The target was the corrinoid adenosyltransferase of a Flavobacteriaceae bacterium.

Target sequence: MSKKVYTRKGDDGSTFLLDGQRVSKDHIRIEILGDLDELNSWLGFINSDGLGSLHTTFIIHLQKALFNMGASIACTNSQKADEFLKNWHALPEEMENEMDRLSESLNELQWFILPTGNTTISGIHVSRAICRRTERKIAQFAKEDNINPVIQVIINRLSDYLFVLARHIHFKMGVPETPWNSQ

Starting binder sequence: LMNPELELFKDKHPKEFKEMDRRLEELRAKGELTPESIHKVVKEVNKGTGVSLFDQQAAFDAVVALLQ

Backbone model:
């Protein structure tokens, strides 16, 4: 007998949902890689609009991390997948330190805000939304596959960092935030 | 099925999600579920808990979207 055992569509715990449709584990992996590429491209876009030299180097650092996260997720050998991440375990702390520094000049929000301001600020919010979409897919994928936990920590911190960065750029450029309740 | 952002919040912050859900349901039952009351619940439940500001923002946006 071949090694084939009865396999029902979705029964082996590899069922994933994308836009309400069932997809394979290989498909969700491809979608995550596409999201990471799109996110990386948007980070390059916002960086070219002159965030200032202080942020430019850190954005490039994040882009390198996204590349290595993609390589890790694409890799089916777990030891090799972890090798791509060996230099990135400190990145969540680095992002936390950056968020603390960026927040030093920010007032407490009285209301939640709309994702608007100027081209740079809006680009940061586009990046943040893509980051969040990627996080959701990675969280679903991680339920079915043992990925390096640092990947989830990085993608989670990155959306927080981008939100704080957008608020900092509002402050730096003198562009007022738009509270949700402004009418 | 639940809004994907609320599913993510629940996965990340199950204690805070449970308390927000309870309080929001109480407000809905009284006919007092508004963007203002949702804002208050989200801010109060998550205060001092370590839930990030953006996770709070995303939860607010998701709940308001369900009001339709």
């Amino acid at each position: 007998m071949s090694k084939k055992v009865y396999t029902r569509k979705g029964d082996d715990g590899s069922t994933f949902l994308l836009d309400g449709q069932r997809v394979s584990k290989d498909h969700i992996r491809i979608e995550i890689l596409g999201d990471l590429d799109e996110l990386n491209s948007w980070l390059g876009f916002i960086n070219s609009d002159g965030l200032g030299s202080l942020h430019t180097t850190f954005i490039i650092h994040l882009q390198k991390a996204l590349f290595n996260m993609g390589a890790s997720i694409a890799c089916t050998n777990s030891q090799k997948a972890d090798e791509f991440l060996k230099n990135w375990h400190a990145l969540p702390e680095e992002m936390e330190n950056e968020m603390d520094r960026l927040s030093e000049s920010l007032n407490e929000l009285q209301w939640f805000i709309l994702p608007t301001g100027n081209t740079t600020i809006s680009g940061i919010h586009v990046s943040r939304a893509i980051c969040r979409r990627t996080e959701r897919k990675i969280a679903q994928f991680a339920k079915e596959d043992n990925i390096n936990p640092v990947i989830q920590v990085i993608i989670n911190r990155l959306s927080d960092y981008l939100f704080v960065l957008a608020r900092h750029i509002h402050f730096k450029m003198g562009v007022p935030e738009t509270p949700w309740n402004s009418q | 099925l639940m809004n994907p952002e609320l599913e993510l919040f629940k996965d990340k912050h199950p204690k805070e999600f449970k308390e927000m859900d309870r309080r929001l349901e109480e407000l809905r039952a009284k006919g007092e579920l508004t963007p203002e009351s949702i804002h208050k619940v989200v801010k109060e439940v998550n205060k001092g808990t370590g839930v990030s500001l953006f996770d709070q923002q995303a939860a607010f946006d998701a709940v308001v979207a369900l009001l339709q």

All structures and binding outcomes described here were predicted by computation, not measured.

## Mutant 1: F60M

F60M appeared highly detrimental to predicted binding. Phe60, on the binder's fourth helix, had rested against the target's Trp111, Phe112 and Trp180. With methionine, the complex could not be modelled reliably, suggesting that a flexible chain was a poor substitute for a flat ring in this aromatic cluster.

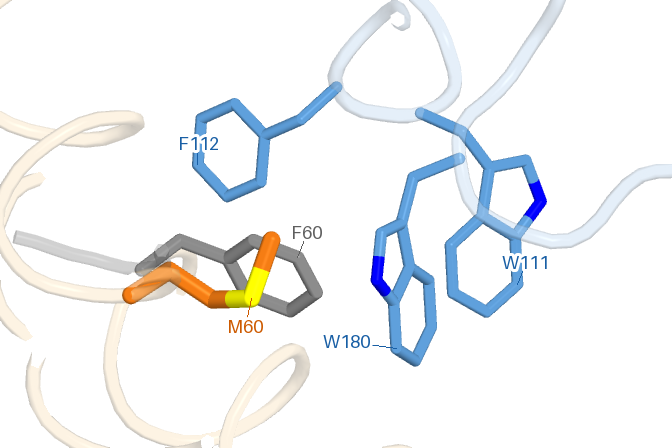
F60M beside the target's Trp111, Phe112 and Trp180, with the old side chain in gray, the new in orange and target residues in blue. These views use one predicted model apiece and draw its polar contacts as dashes; the text goes by what most predictions agree on, which may be fewer bonds.

## Mutant 2: H39N

H39N, in the binder's third helix, was predicted to favor binding. Histidine had hydrogen-bonded to the backbone of the target's Gln110 and touched Trp111 and Phe112. Asparagine kept the Gln110 bond and the Trp111 contact while also bonding to the Phe112 backbone. Its short amide probably suited the exposed peptide groups of this loop. The mutant became the working design.

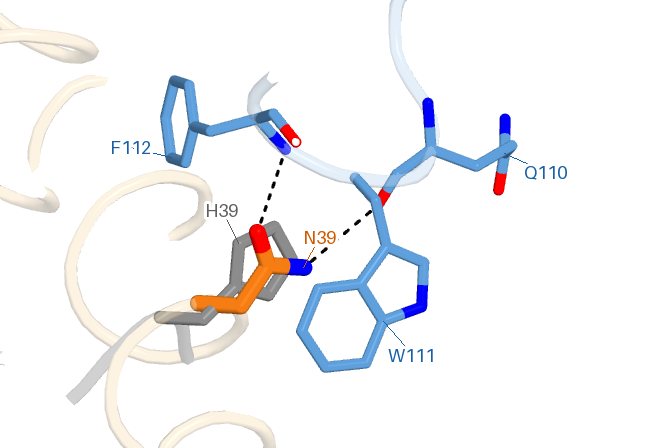
H39N beside the target's Gln110, Trp111 and Phe112.

## Mutant 3: N39M

The N39M variant performed worse than the working design in the predictions. Methionine lay against the target's Trp111 and Phe112 but formed no hydrogen bonds to the loop backbone. Nonpolar contact apparently could not replace them, and Asn39 was retained.

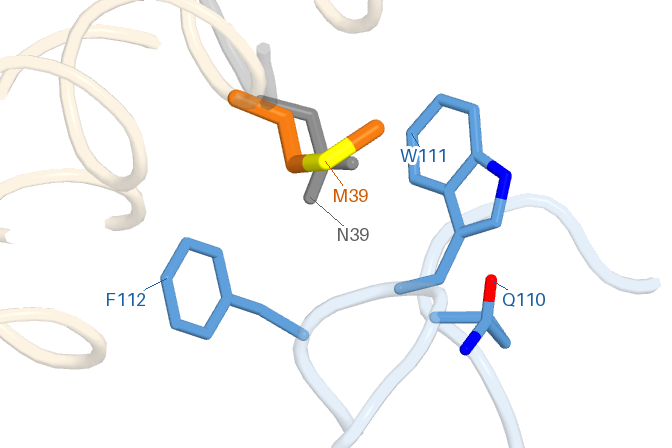
N39M with the target's Gln110, Trp111 and Phe112.

## Mutant 4: K43L+L53E

K43L+L53E appeared beneficial to predicted binding. In the third helix, Leu43 stayed against the target's Gln110 and Phe112, giving up lysine's salt bridge to Glu108 and hydrogen bond to the Leu109 backbone. In the fourth, Glu53 preserved leucine's contact with the target's Phe163 and formed a salt bridge with Arg167. Either the new charge pair or the nonpolar side chain beside Phe112 could have been responsible. Both changes were carried forward.

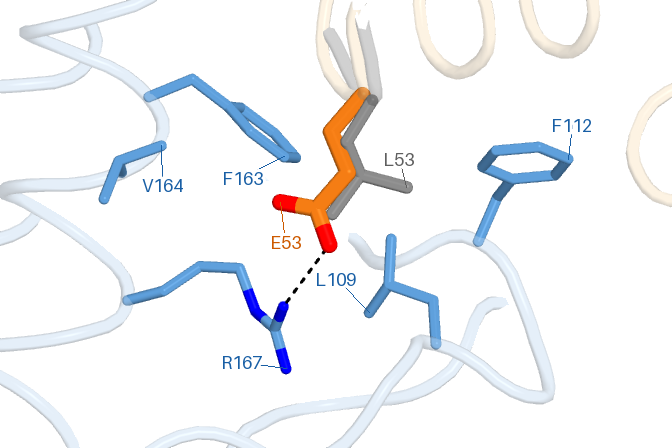
L53E among the target's Leu109, Phe163 and Arg167.

## Mutant 5: K12P

K12P, in the binder's first helix, was predicted to disfavor binding strongly. Lys12 had formed a salt bridge with the target's Glu135, although it also lay near the like-charged Arg132. The mutant yielded no dependable model of the complex. Proline lacks a backbone amide hydrogen and may have distorted the helix, so it was not kept.

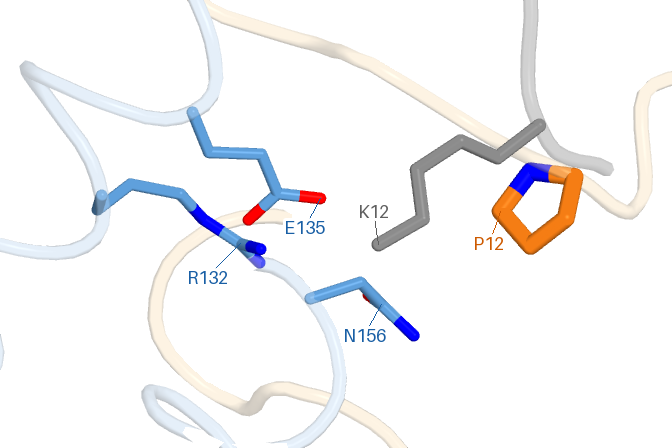
K12P laid onto the earlier design's pose, near the target's Arg132, Glu135 and Asn156.

## Mutant 6: F54N

The F54N variant was computed to outperform the working design. Phe54, in the binder's fourth helix, had lain against the target's Arg128, Arg132, Ser159 and Phe163. Asparagine lost the Arg132 contact but hydrogen-bonded to Arg128, Ser159 and Asp160 while still touching Phe163. This largely polar site seemed better served by an amide, which can both donate and accept hydrogen bonds. Asn54 joined the working design.

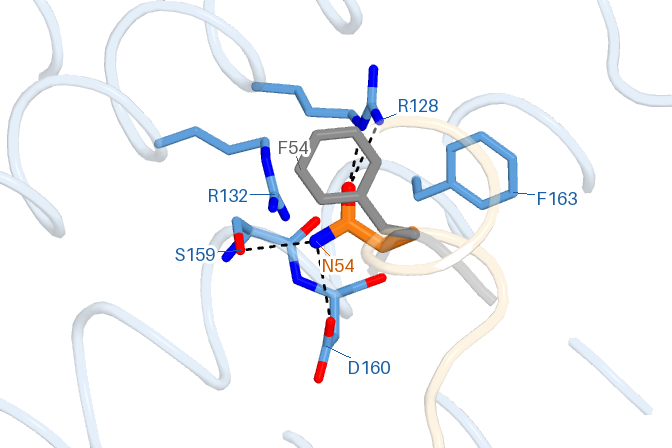
F54N among the target's Arg128, Arg132, Ser159, Asp160 and Phe163.

## Mutant 7: E36R+Q56W

E36R+Q56W appeared detrimental to modelled binding and was not adopted. Arg36 in the third helix and Trp56 in the fourth met the same target residues as their predecessors, Trp111 and Phe112 respectively. The binder's Phe60, however, lost contact with Trp111. The larger side chains may have disturbed the aromatic cluster, though neither was tested alone.

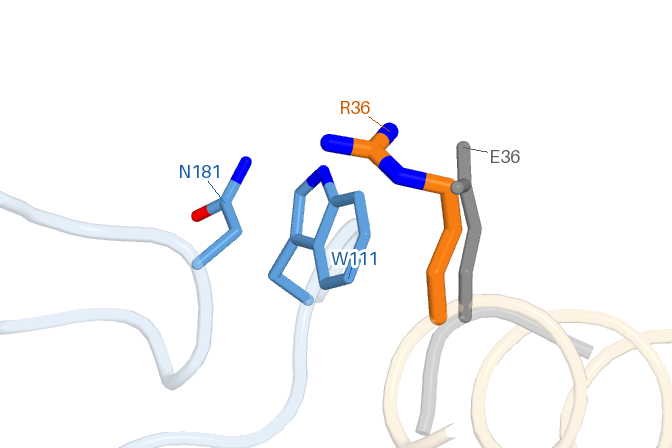
E36R near the target's Trp111 and Asn181.

## Mutant 8: N54Y+F60L

N54Y+F60L was predicted to disfavor binding strongly. Tyr54 kept a hydrogen bond to the target's Arg128 but lost those to Ser159 and Asp160. Leu60 reached the target's Phe112 and Trp180 but no longer Trp111. Both the polar network and the aromatic cluster were thus depleted, and their shares in the decline could not be separated. Neither change was kept.

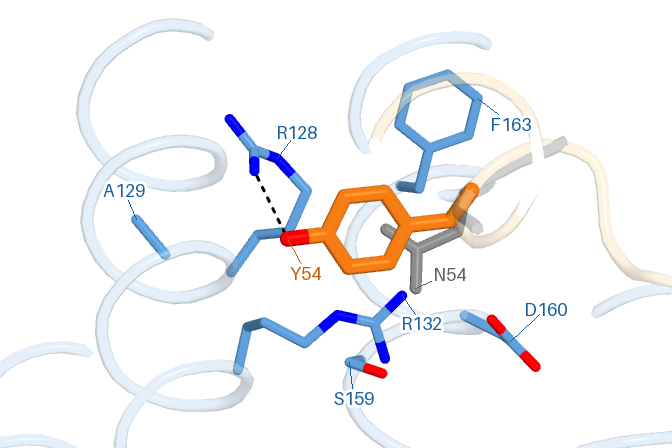
N54Y among the target's Arg128, Arg132, Ser159, Asp160 and Phe163.

## Mutant 9: E5Y+Q57R

The E5Y+Q57R variant fell below the working design in predicted binding. In the first helix, Glu5 had formed salt bridges with the target's Arg132 and Arg136, whereas tyrosine only grazed Arg136. In the fourth, Arg57 kept glutamine's hydrogen bond to the target's Ile113 backbone but lost contact with Phe163. The pair also made the binder more positive opposite an arginine-rich surface, a possible liability. Both changes were discarded.

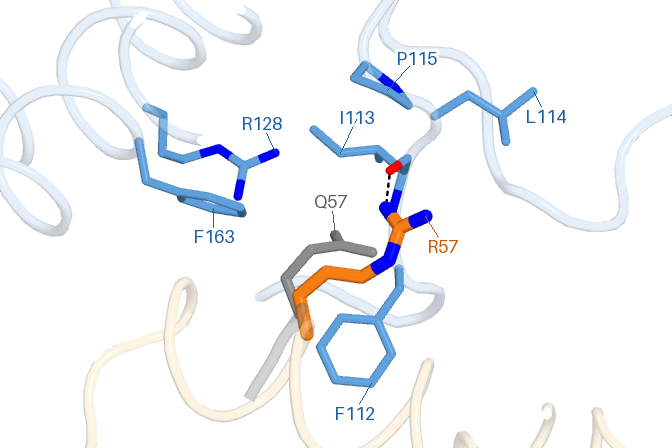
Q57R near the target's Phe112, Ile113, Arg128 and Phe163.

## Mutant 10: N39Y

N39Y appeared highly detrimental to computed binding. Tyrosine bonded to the backbone of the target's Gln110 and reached Trp180, but lost the bond to Phe112. The binder's Glu36 and Leu43 also parted from the target's Trp111 and Gln110 respectively, suggesting that the ring crowded the loop. Asn39 remained.

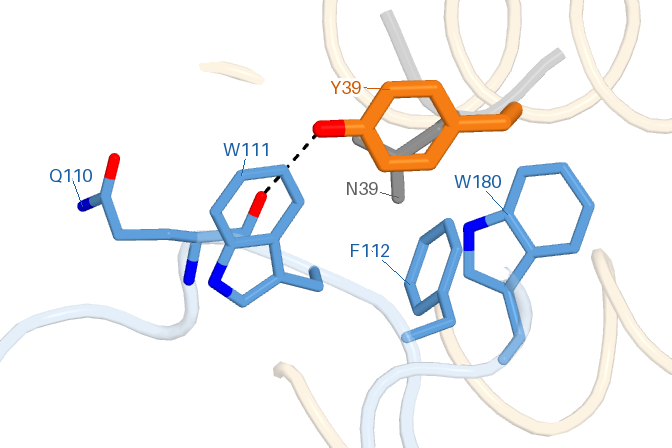
N39Y beside the target's Gln110, Trp111, Phe112 and Trp180.

## Mutant 11: Q57M

Q57M had a neutral influence on predicted binding. Methionine, similar in length to glutamine, maintained contact with the target's Phe112, Ile113 and Phe163 without the hydrogen bond to the Ile113 backbone. That bond therefore seemed dispensable when the space was suitably filled. The working design kept Gln57.

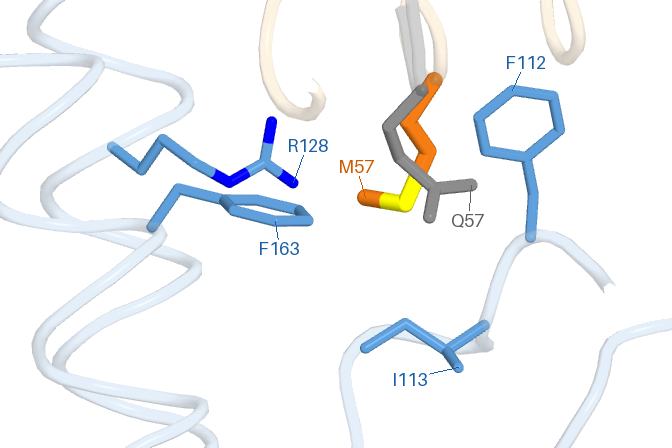
Q57M among the target's Phe112, Ile113, Arg128 and Phe163.

## Mutant 12: L43D

The L43D variant was predicted to perform worse than the working design. Leucine had covered the target's Gln110 and Phe112, whereas aspartate made no lasting contact with the target. A short, negatively charged side chain was probably ill suited to an aromatic neighbor, and Leu43 was retained.

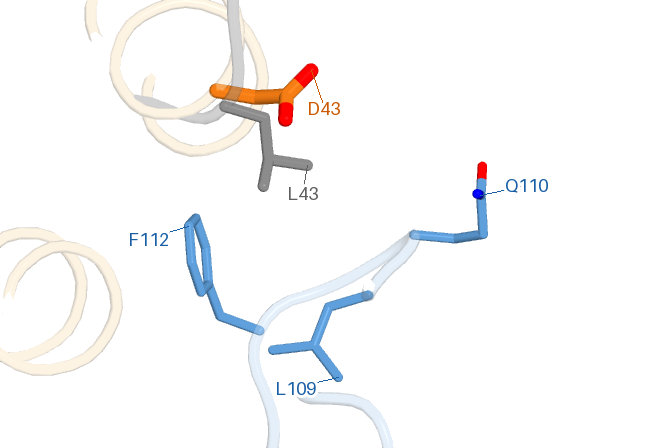
L43D near the target's Leu109, Gln110 and Phe112.

## Mutant 13: N39H

N39H appeared detrimental to predicted binding. The restored histidine touched the target's Trp111, Phe112 and Trp180 but this time formed no hydrogen bond to the loop backbone. The advantage of asparagine thus persisted alongside the changes adopted since, and the reversion was rejected.

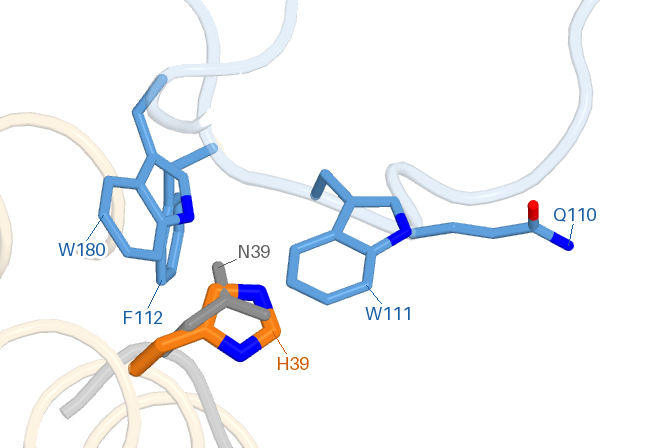
N39H with the target's Gln110, Trp111, Phe112 and Trp180.

## Mutant 14: K12L+V42I

K12L+V42I had little influence on modelled binding and was not carried forward. Leu12 only brushed the target's Glu135 and Asn156, losing lysine's salt bridge and hydrogen bond but also its unfavorable proximity to Arg132. Ile42, in the third helix, met the target's Phe112 as valine had. Unless the changes offset each other, the earlier proline result more likely reflected backbone disruption than the loss of lysine.

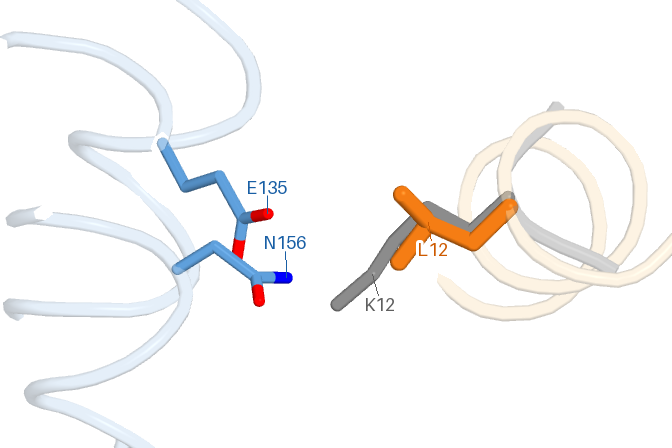
K12L near the target's Glu135 and Asn156.

## Mutant 15: N39F

The N39F variant performed far worse than the working design in the predictions and was set aside. Phenylalanine lay along the target's Gln110, Trp111 and Phe112, but its ring could not hydrogen-bond to their backbone. As with tyrosine, the binder's Glu36 and Leu43 lost contacts with the loop, again suggesting crowding.

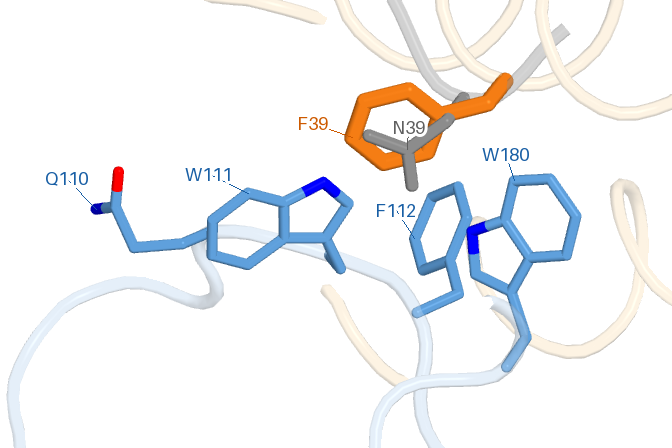
N39F beside the target's Gln110, Trp111, Phe112 and Trp180.

## Mutant 16: N39R

N39R appeared detrimental to computed binding, so Asn39 stayed. Arginine bonded to the backbone of the target's Gln110 and touched Trp111 and Phe112. Like the other replacements for asparagine, it missed the bond to the Phe112 backbone, implying that polarity was insufficient without the appropriate length and geometry.

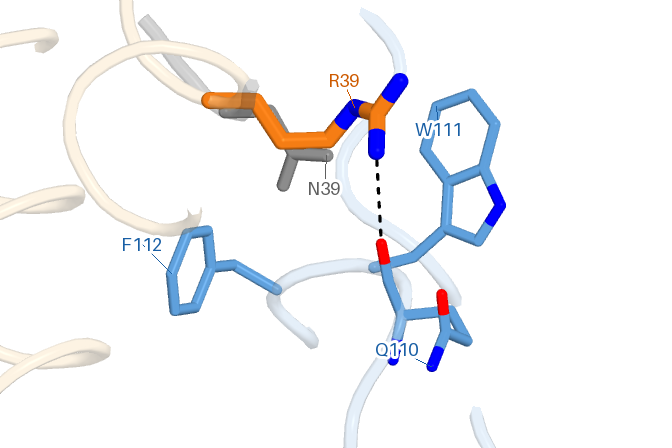
N39R beside the target's Gln110, Trp111 and Phe112.

## Mutant 17: E5N+Q57N

E5N+Q57N had a neutral influence on predicted binding. Asn5 exchanged glutamate's salt bridges for a hydrogen bond to the target's Arg132. Asn57, though shorter than glutamine, still bonded to the target's Ile113 backbone and touched Phe112 and Phe163. The salt bridges therefore seemed replaceable, at least in this combination. The working design was unchanged.

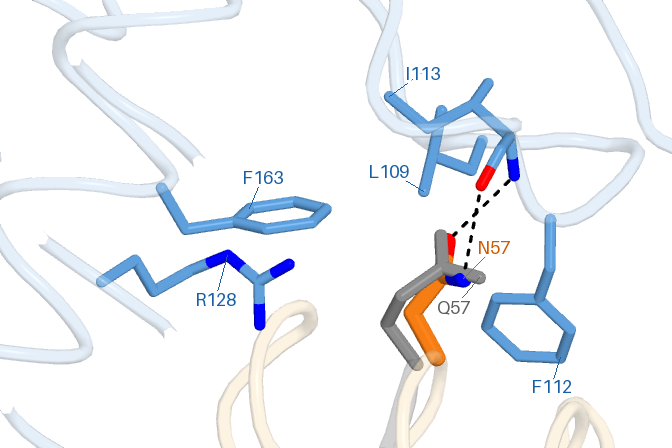
Q57N near the target's Phe112, Ile113 and Phe163.

## The final design and the target's preferences

The best design overall carried H39N+K43L+L53E+F54N. It was predicted to bind far better than the starting sequence, and its interface was modelled with confidence.

Final binder sequence: LMNPELELFKDKHPKEFKEMDRRLEELRAKGELTPESINKVVLEVNKGTGVSENDQQAAFDAVVALLQ

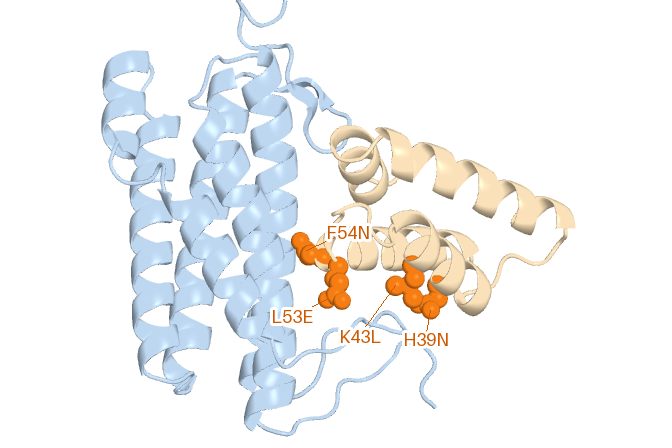
The whole final complex, with the target in pale blue, the binder in pale orange and side chains that differ from the start as orange spheres.

The predictions favored small amides where the target offered hydrogen-bonding partners: binder Asn39 against the backbone of Gln110 and Phe112, and binder Asn54 among Arg128, Ser159 and Asp160. They favored the binder's aromatic Phe60 against the target's Trp111, Phe112 and Trp180. Binder Leu43 beside Phe112 and Glu53 opposite Arg167 were also preferred, although the two were introduced only as a pair.

Other binder positions seemed more tolerant. Position 57 accepted uncharged side chains that maintained contact with the target's Phe112 and Phe163, while Asn5, Leu12 and Ile42 were each tolerated within paired changes.

The predictions argued against larger side chains at binder position 39, especially phenylalanine and tyrosine, and against proline at 12, aspartate at 43, phenylalanine at 54 and methionine at 60. E36R+Q56W, N54Y+F60L and E5Y+Q57R were disfavored as combinations. Overall, the modelled target preferred compact polar side chains at its polar sites, with an aromatic ring reserved for its aromatic cluster.